# Fitting a Nanobody to a Helical Face with a Strand Beside It

The target is a DUF1488 domain-containing protein from Nitrosomonadales. The site poses a mixed chemical problem: its helices present oily side chains interleaved with acids and asparagines, while a neighboring strand offers backbone groups for hydrogen bonding. A binder must bury the oily parts without stranding the polar ones. Every structure and every outcome below is a computed prediction; nothing was tested in the laboratory.

Target sequence: MNHHRVKRNEFRLGDGAAVSIEYWTDPKTVCVAAFGTDGHQISLAVYQASVDSADAFNPQIQEALIDSLANALEYDLINHPEIHVRKR

Starting nanobody: EVQLVESGGGLVQPGGSLRLSCAASGVTSPTNLMGWFRQAPGKGREFVATHFRIGYGVRTNYADSVKGRFTISRDNAGNSVYLQMNSLRAEDTAVYYCLFLQRPSRLYSEYEAYWGQGTQVTVSS

Folding the sequences together gives this model.
């Protein structure tokens, strides 16, 4: 896996914790998760969407999926942290 | 399972307008993205516009080639997305596909992507 994470968005949780939403791609998958300033994953899950092989090299499809997953993850972390944030 | 039906395509003169519609059935999540991509013969699918509903907020994005000419919108009562296309050019000729991206439930992390069958837009004098 090329695991160079790219920062997409930053915000703070209700408890003040700083969070970075970051994405990466596997061959047929777009992945998004949230990380703290220490680099550890804050979100319980990695949000993923798979694409057909023909679409895997289309940066415009990848961008639409990244944007959708990042916005959904941010919403979930802010509005339902008890389900989506790792206990600390 | 989500099904998508596009409509509203047709033949129009340069400078004209068309409005595309895409109706989604079987929607199970209020957090979802709908959008439009297009494909001209011999080319890959090209991003056109997205409408992302998240909570009570909305975020839209457009390809540079359509900014100022195309407007994406969505009805509040249903799961339909619209693309208002103004000032059409010959280069807008393509099959337009609706994309729908939805999470099956808020406990799952995997999103499901669905594509419509496409609707043809032809801009010609």

Both chains are numbered sequentially, so binder numbers are not those of a standard antibody scheme. In the starting model, binder Phe37 and Trp115, both framework residues, cover target Ile61. Binder Tyr111, in CDR3, lies against target Tyr47, Leu69 and Ala72, and its backbone pairs with that of target Gln48. Each trial below alters the current lead, which at first is this starting design.

## Trial 1: L33Y + I54P

Binder Leu33, in CDR1, touched target Ser68. Binder Ile54, in CDR2, rested on target Ala72 and Tyr75. The mutations changed the first to tyrosine and the second to proline.

Predicted affinity was essentially unchanged, and the starting design remained the current lead. Tyr33 reached target Asp67 as well as Ser68, but Pro54 only grazed Tyr75. Elsewhere, binder Arg59 lost its salt bridge with Asp67 while binder Tyr56 gained contact with Glu74. Gains and losses probably offset each other.

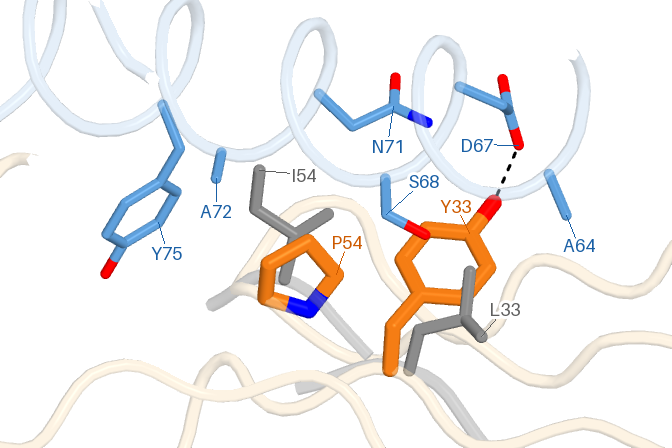
Close-up of L33Y + I54P, with the old side chains in gray, the new ones in orange and target residues, including Asp67, Ser68, Ala72 and Tyr75, in blue. Each close-up shows one of several predicted models, with close polar atoms joined by dashes; the discussion ignores those that don't recur across predictions.

## Trial 2: I54S + E110V + Y111R

Ile54 was again the residue on target Ala72 and Tyr75. In CDR3, binder Glu110 made slight contact with target Gln48, and its neighbor Tyr111 covered Tyr47, Leu69 and Ala72.

The variant was less likely to bind, by the model, and was set aside. Its placement was too uncertain for new contacts to be read. One plausible factor is that arginine puts a positive charge where an aromatic ring had met largely oily neighbors.

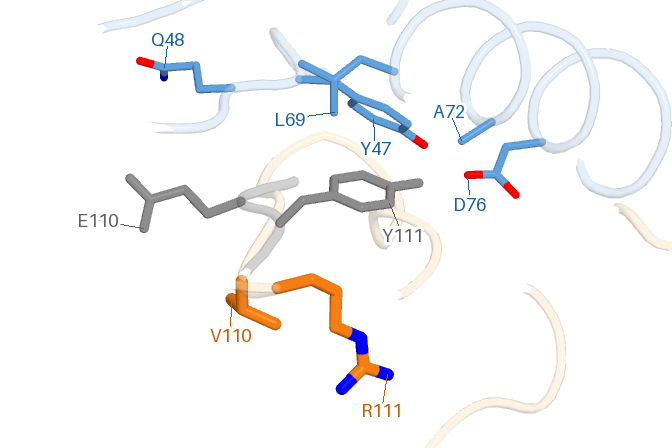
Close-up of Y111R + E110V, laid onto the earlier design's pose, with target Tyr47, Gln48, Leu69, Ala72 and Asp76.

## Trial 3: L101G + Y111E

Binder Leu101, in CDR3, sat against target Leu65. This trial removed its side chain and placed an acid at position 111, where Tyr111 had been.

Predicted affinity decreased, so the current lead stayed as it was. Again no dependable set of new contacts emerged. Glycine cannot supply leucine's oily bulk, which may have contributed, though the two mutations were not separated.

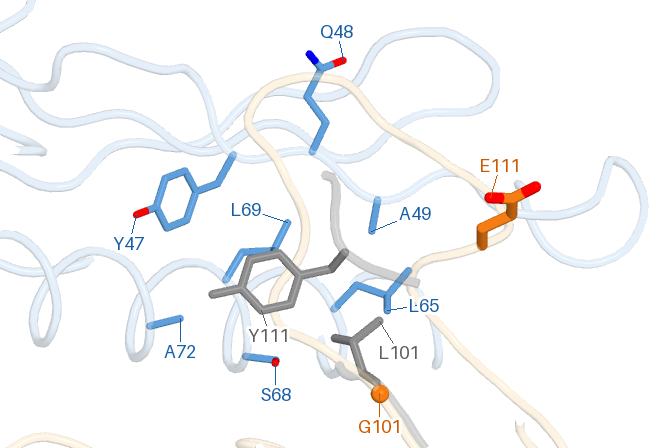
Close-up of Y111E + L101G, laid onto the earlier design's pose, with target Tyr47, Leu65, Leu69 and Ala72.

## Trial 4: R59G + L107V + S109L

Binder Arg59, in CDR2, formed a salt bridge with target Asp67 and a hydrogen bond to Asn71. In CDR3, binder Leu107 touched target Ile83, while Ser109 met Tyr47 and paired backbone to backbone with Gln48.

The triple variant was predicted to bind less well and was not carried forward. Its contacts could not be assigned reliably. Glycine has no charge to offer Asp67, a likely part of the cost.

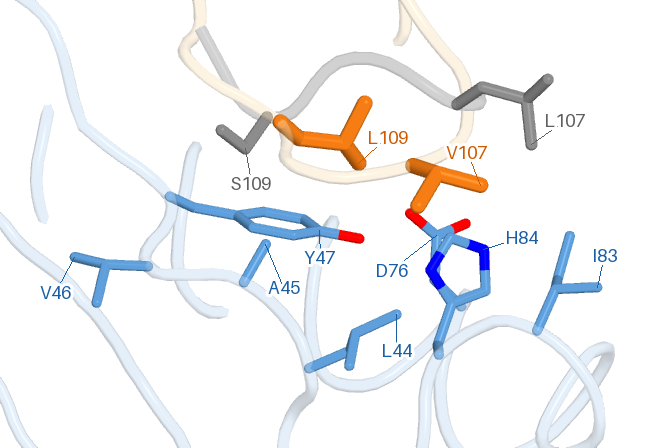
Close-up of S109L + L107V, with target Tyr47, Asp76, Ile83 and His84.

## Trial 5: S109N + Y111I

Both CDR3 positions paired with the backbone of target Gln48, and both side chains touched Tyr47. Asparagine replaced the serine, and isoleucine replaced the tyrosine.

By the model, binding became less likely; the current lead was kept. The new side chains had no trustworthy positions. Isoleucine is oily but not aromatic, so the loss of the ring may have mattered.

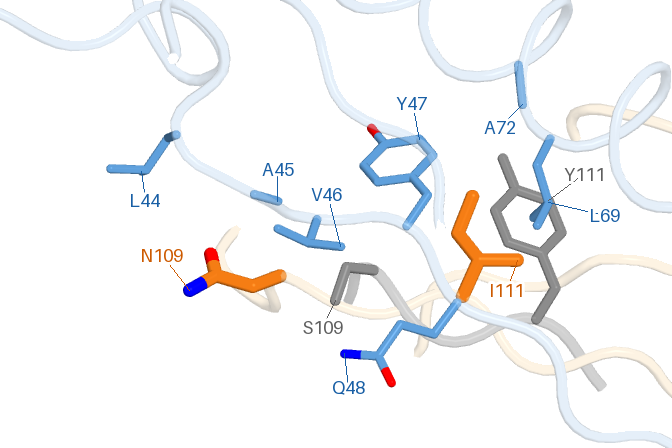
Close-up of Y111I + S109N, with target Tyr47, Gln48, Leu69 and Ala72.

## Trial 6: R106Y + S109T

Binder Arg106, in CDR3, had no lasting contact with the target. Ser109 still touched Tyr47 and paired with Gln48. The mutations introduced tyrosine and threonine, respectively.

There was no meaningful change in predicted affinity, and the variant was not adopted. The new contacts remained unresolved. Threonine is small and polar like serine, which may be why the swap was tolerated.

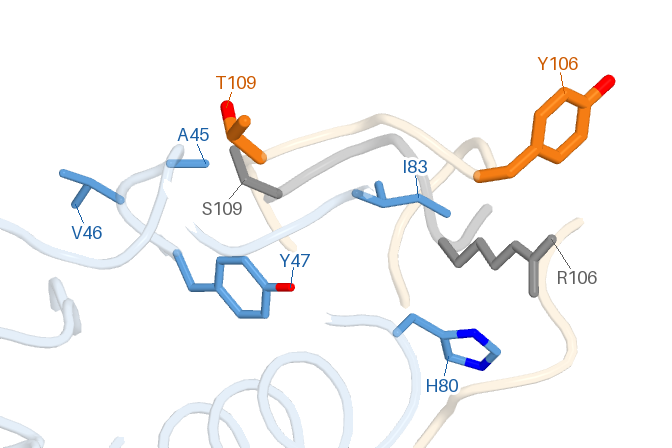
Close-up of S109T + R106Y, with target Tyr47, His80 and Ile83.

## Trial 7: R106M + Y111F

Arg106 still lacked a steady partner, and Tyr111 still covered target Tyr47, Leu69 and Ala72. Methionine replaced the arginine; phenylalanine replaced the tyrosine, keeping the ring but dropping its hydroxyl.

Predicted affinity increased greatly, and this variant became the current lead. Phe111 preserved every listed contact of Tyr111, including the backbone pairing with Gln48. Met106 came only lightly against Asp76, His80 and His84. These modest changes do not explain so large a gain, nor do they show which mutation produced it.

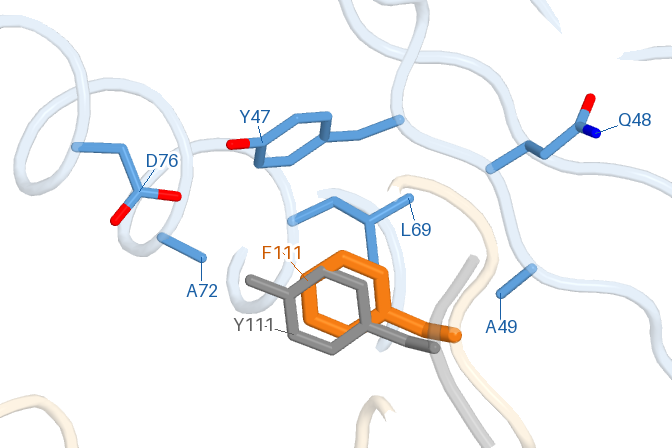
Close-up of Y111F, with target Tyr47, Gln48, Leu69 and Ala72.

## Trial 8: R59A + L101M

In the new lead, Arg59 hydrogen-bonded to target Asn71, and Leu101 touched Leu65. The mutations were to alanine and methionine.

The result was a lower predicted affinity, and the lead from Trial 7 was retained. Met101 kept Leu65 and added Ser68, whereas Ala59 had no steady contact. Alanine's side chain cannot hydrogen-bond, so the loss at position 59 is the likelier explanation.

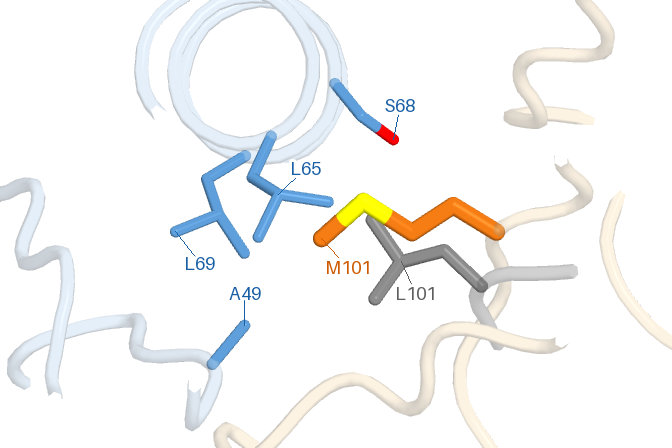
Close-up of L101M, with target Leu65, Ser68 and Leu69.

## Trial 9: F52I + G55P + L101G

Binder Phe52, in CDR2, touched target Ser68 and Asn71. Nearby Gly55 brushed Tyr75, and Leu101 sat on Leu65. All three were changed together.

Predicted affinity decreased sharply, so nothing was carried forward. The model gave no reliable new contacts. Losing the leucine side chain at 101 probably weakened the oily contact, but the shares of the other two mutations are unknown.

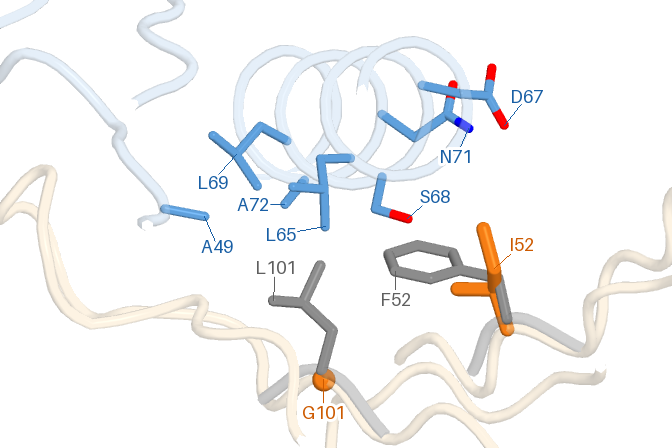
Close-up of F52I + L101G, laid onto the earlier design's pose, with target Leu65, Ser68, Leu69 and Asn71.

## Trial 10: L33Q + F52H + S109G

Leu33 touched target Ser68, Phe52 touched Ser68 and Asn71, and Ser109 combined contact with Tyr47 and backbone pairing to Gln48. Glutamine, histidine and glycine took their places.

The variant was more likely to bind, by the model, and became the current lead. Gln33 touched Ser68 and Ala72. His52 met Asp67, Ser68 and Asn71, hydrogen-bonding to the last two. Gly109 kept the backbone pairing without the side-chain contact. Polar side chains may suit this polar patch better, although the trial does not isolate any one mutation.

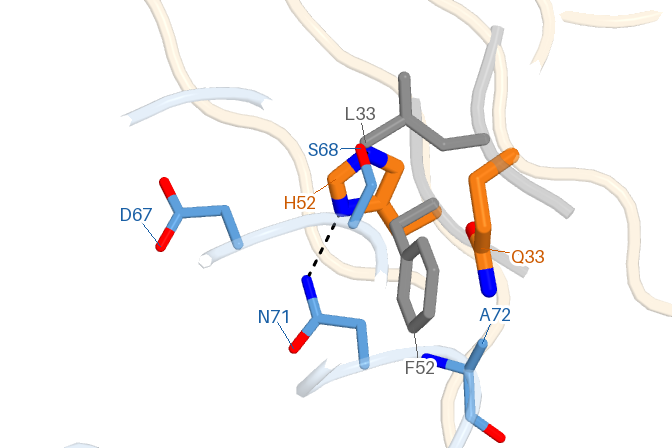
Close-up of F52H + L33Q, with the old binder laid onto the new pose and target Asp67, Ser68, Asn71 and Ala72.

## Trial 11: G55Y + M106Y + G109L

In this lead, Gly55's backbone hydrogen-bonded to target Asn79. Met106 touched His80, and its backbone hydrogen-bonded to His84. Gly109 paired with Gln48. The mutations put tyrosine at 55 and 106 and leucine at 109.

Predicted affinity fell steeply, leaving the current lead in place. Tyr55 gained Glu74 and Ile78 but lost the bond to Asn79; Tyr106 and Leu109 had no steady contacts. Added bulk at the two glycines may have disturbed the fit.

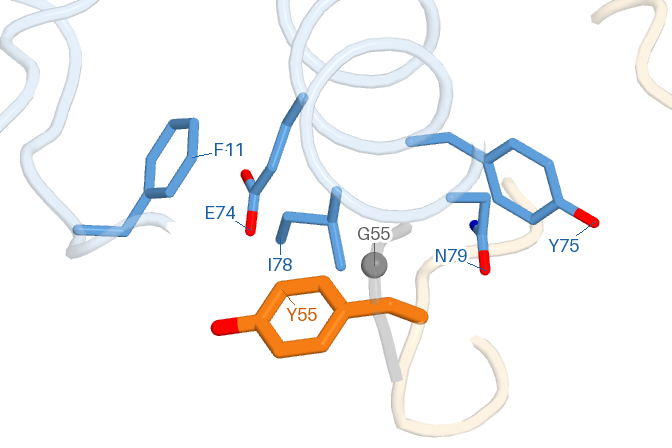
Close-up of G55Y, with target Glu74, Tyr75, Ile78 and Asn79.

## Trial 12: H52N + R59T + G109V

His52 hydrogen-bonded to target Ser68 and Asn71. Arg59 bonded to Asn71 and formed a salt bridge with Glu74, while Gly109 paired with Gln48. Asparagine, threonine and valine replaced them.

This variant was much less likely to bind, by the model, and was dropped. Val109 kept the backbone pairing and added Ala45, Val46 and Tyr47. Asn52, however, bonded only to Asp67, and Thr59 merely skimmed Asn71. Uncharged threonine cannot form the salt bridge with Glu74, a plausible part of the loss.

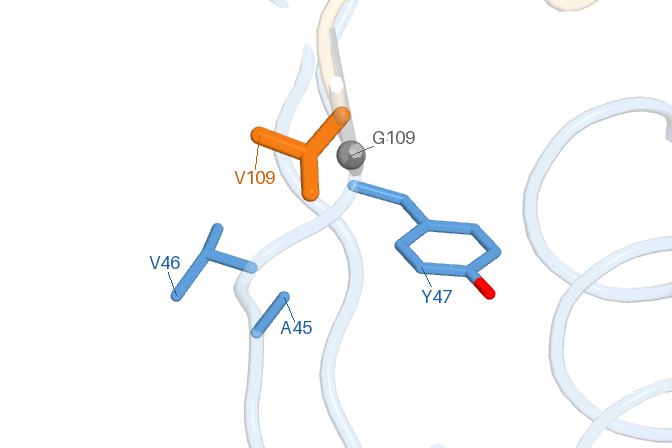
Close-up of G109V, with target Ala45, Val46 and Tyr47.

## Trial 13: L101P + G109E

Leu101 now touched target Leu65 and Ser68, and Gly109 retained its pairing with Gln48. The mutations were to proline and glutamate.

Predicted affinity decreased, and the current lead was unchanged. Pro101 kept Ser68 but lost Leu65. Glu109 gained Ala45 and Tyr47 without losing the backbone pairing. The missing oily contact with Leu65 may have outweighed those additions.

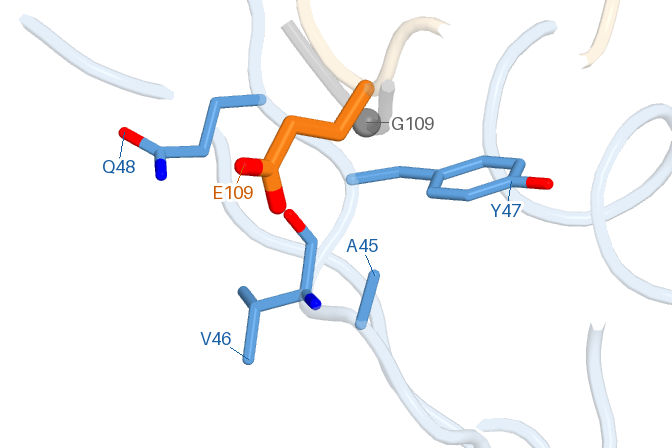
Close-up of G109E, with target Ala45, Val46, Tyr47 and Gln48.

## Trial 14: E110D + A113L

Glu110 touched and hydrogen-bonded to target Gln48. Binder Ala113, near the end of CDR3, had no steady contact. Aspartate shortened the first side chain, and leucine enlarged the second.

Predicted affinity increased, making this variant the current lead. Asp110 retained the hydrogen bond to Gln48, and Leu113 reached Leu65. The new oily contact is a reasonable explanation, but the mutations were made together.

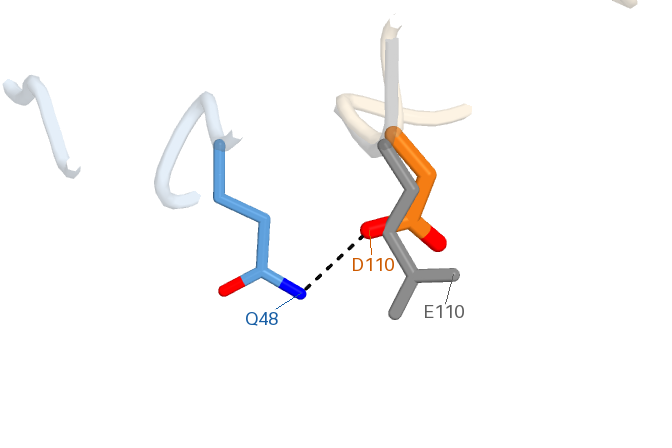
Close-up of E110D, with target Gln48.

## Trial 15: T28G + P30R + R53N

Binder Thr28 and Pro30, in CDR1, had no steady target contacts. Binder Arg53, in CDR2, lay against target Tyr75. The mutations were to glycine, arginine and asparagine.

The model predicted weaker binding, and the lead from Trial 14 was kept. Gly28 and Arg30 still made no steady contact, while Asn53 scarcely reached Tyr75. Asparagine's shorter side chain may explain that lost contact, though not necessarily the whole result.

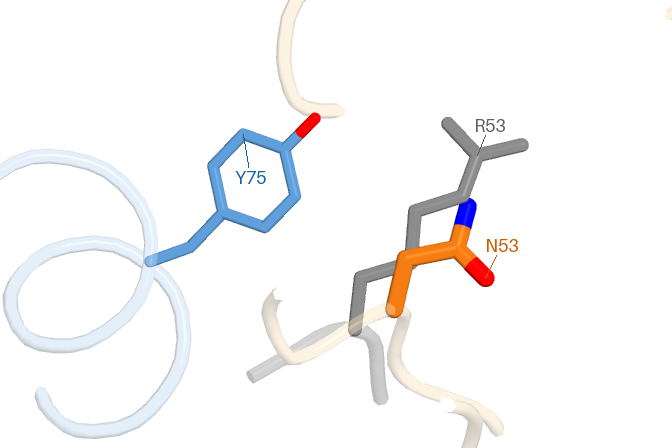
Close-up of R53N, with target Tyr75.

## Trial 16: H52F + F111Y

His52 touched target Asp67, Ser68 and Asn71, with hydrogen bonds to the last two. Phe111 covered Tyr47, Leu69 and Ala72. Both positions returned to their starting residues.

Predicted affinity was about level, so the current lead was not replaced. Phe52 touched Asn71 and Ala72 but lost the hydrogen bonds; Tyr111 kept Tyr47, Leu69 and the Gln48 pairing but lost Ala72. Gln33 gained a hydrogen bond to Ser68, perhaps part of a compensating shift.

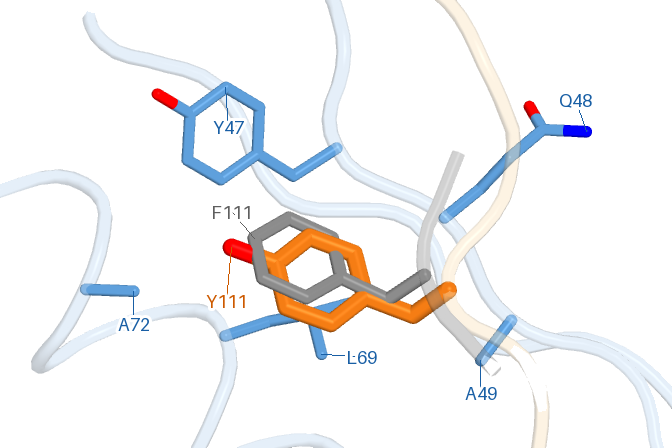
Close-up of F111Y, with target Tyr47, Gln48, Leu69 and Ala72.

## The resulting design

The overall best is the lead from Trial 14. It carries L33Q + F52H + R106M + S109G + E110D + Y111F + A113L, and its predicted affinity is far above that of the start. The model's confidence in this interface is moderate.

Final nanobody: EVQLVESGGGLVQPGGSLRLSCAASGVTSPTNQMGWFRQAPGKGREFVATHHRIGYGVRTNYADSVKGRFTISRDNAGNSVYLQMNSLRAEDTAVYYCLFLQRPSMLYGDFELYWGQGTQVTVSS

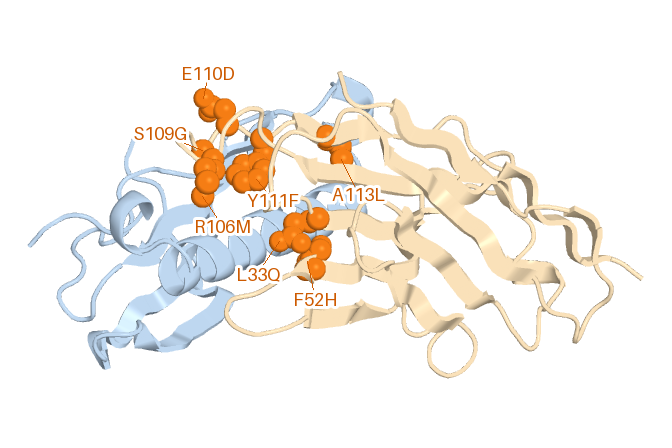
The whole final complex, with the target in pale blue, the binder in pale orange and the side chains that differ from the start as orange spheres.

## What this target wants from a binder

The predictions favor an aromatic residue at binder position 111, against target Tyr47, Leu69 and Ala72. Phenylalanine and tyrosine both served, whereas variants with arginine, glutamate or isoleucine there fared worse. At 109, the predictions favor something small: glycine, serine and threonine appeared in variants that held level or improved, while leucine, asparagine, valine and glutamate appeared only in losing ones. Extra contacts there did not guarantee a gain.

Leucine at 101 is the safest choice for target Leu65, and leucine at 113 may add to that oily contact. Arginine at 59 suits the nearby acids and Asn71; every variant that replaced it lost ground. At 52, histidine offers hydrogen bonds to Ser68 and Asn71, though phenylalanine remained competitive. Glycine at 55 is worth keeping, since both replacements accompanied large losses.

Avoid trading away these features for more surface contact alone. Because every trial combined mutations, these are preferences supported by patterns, not measured effects of single residues.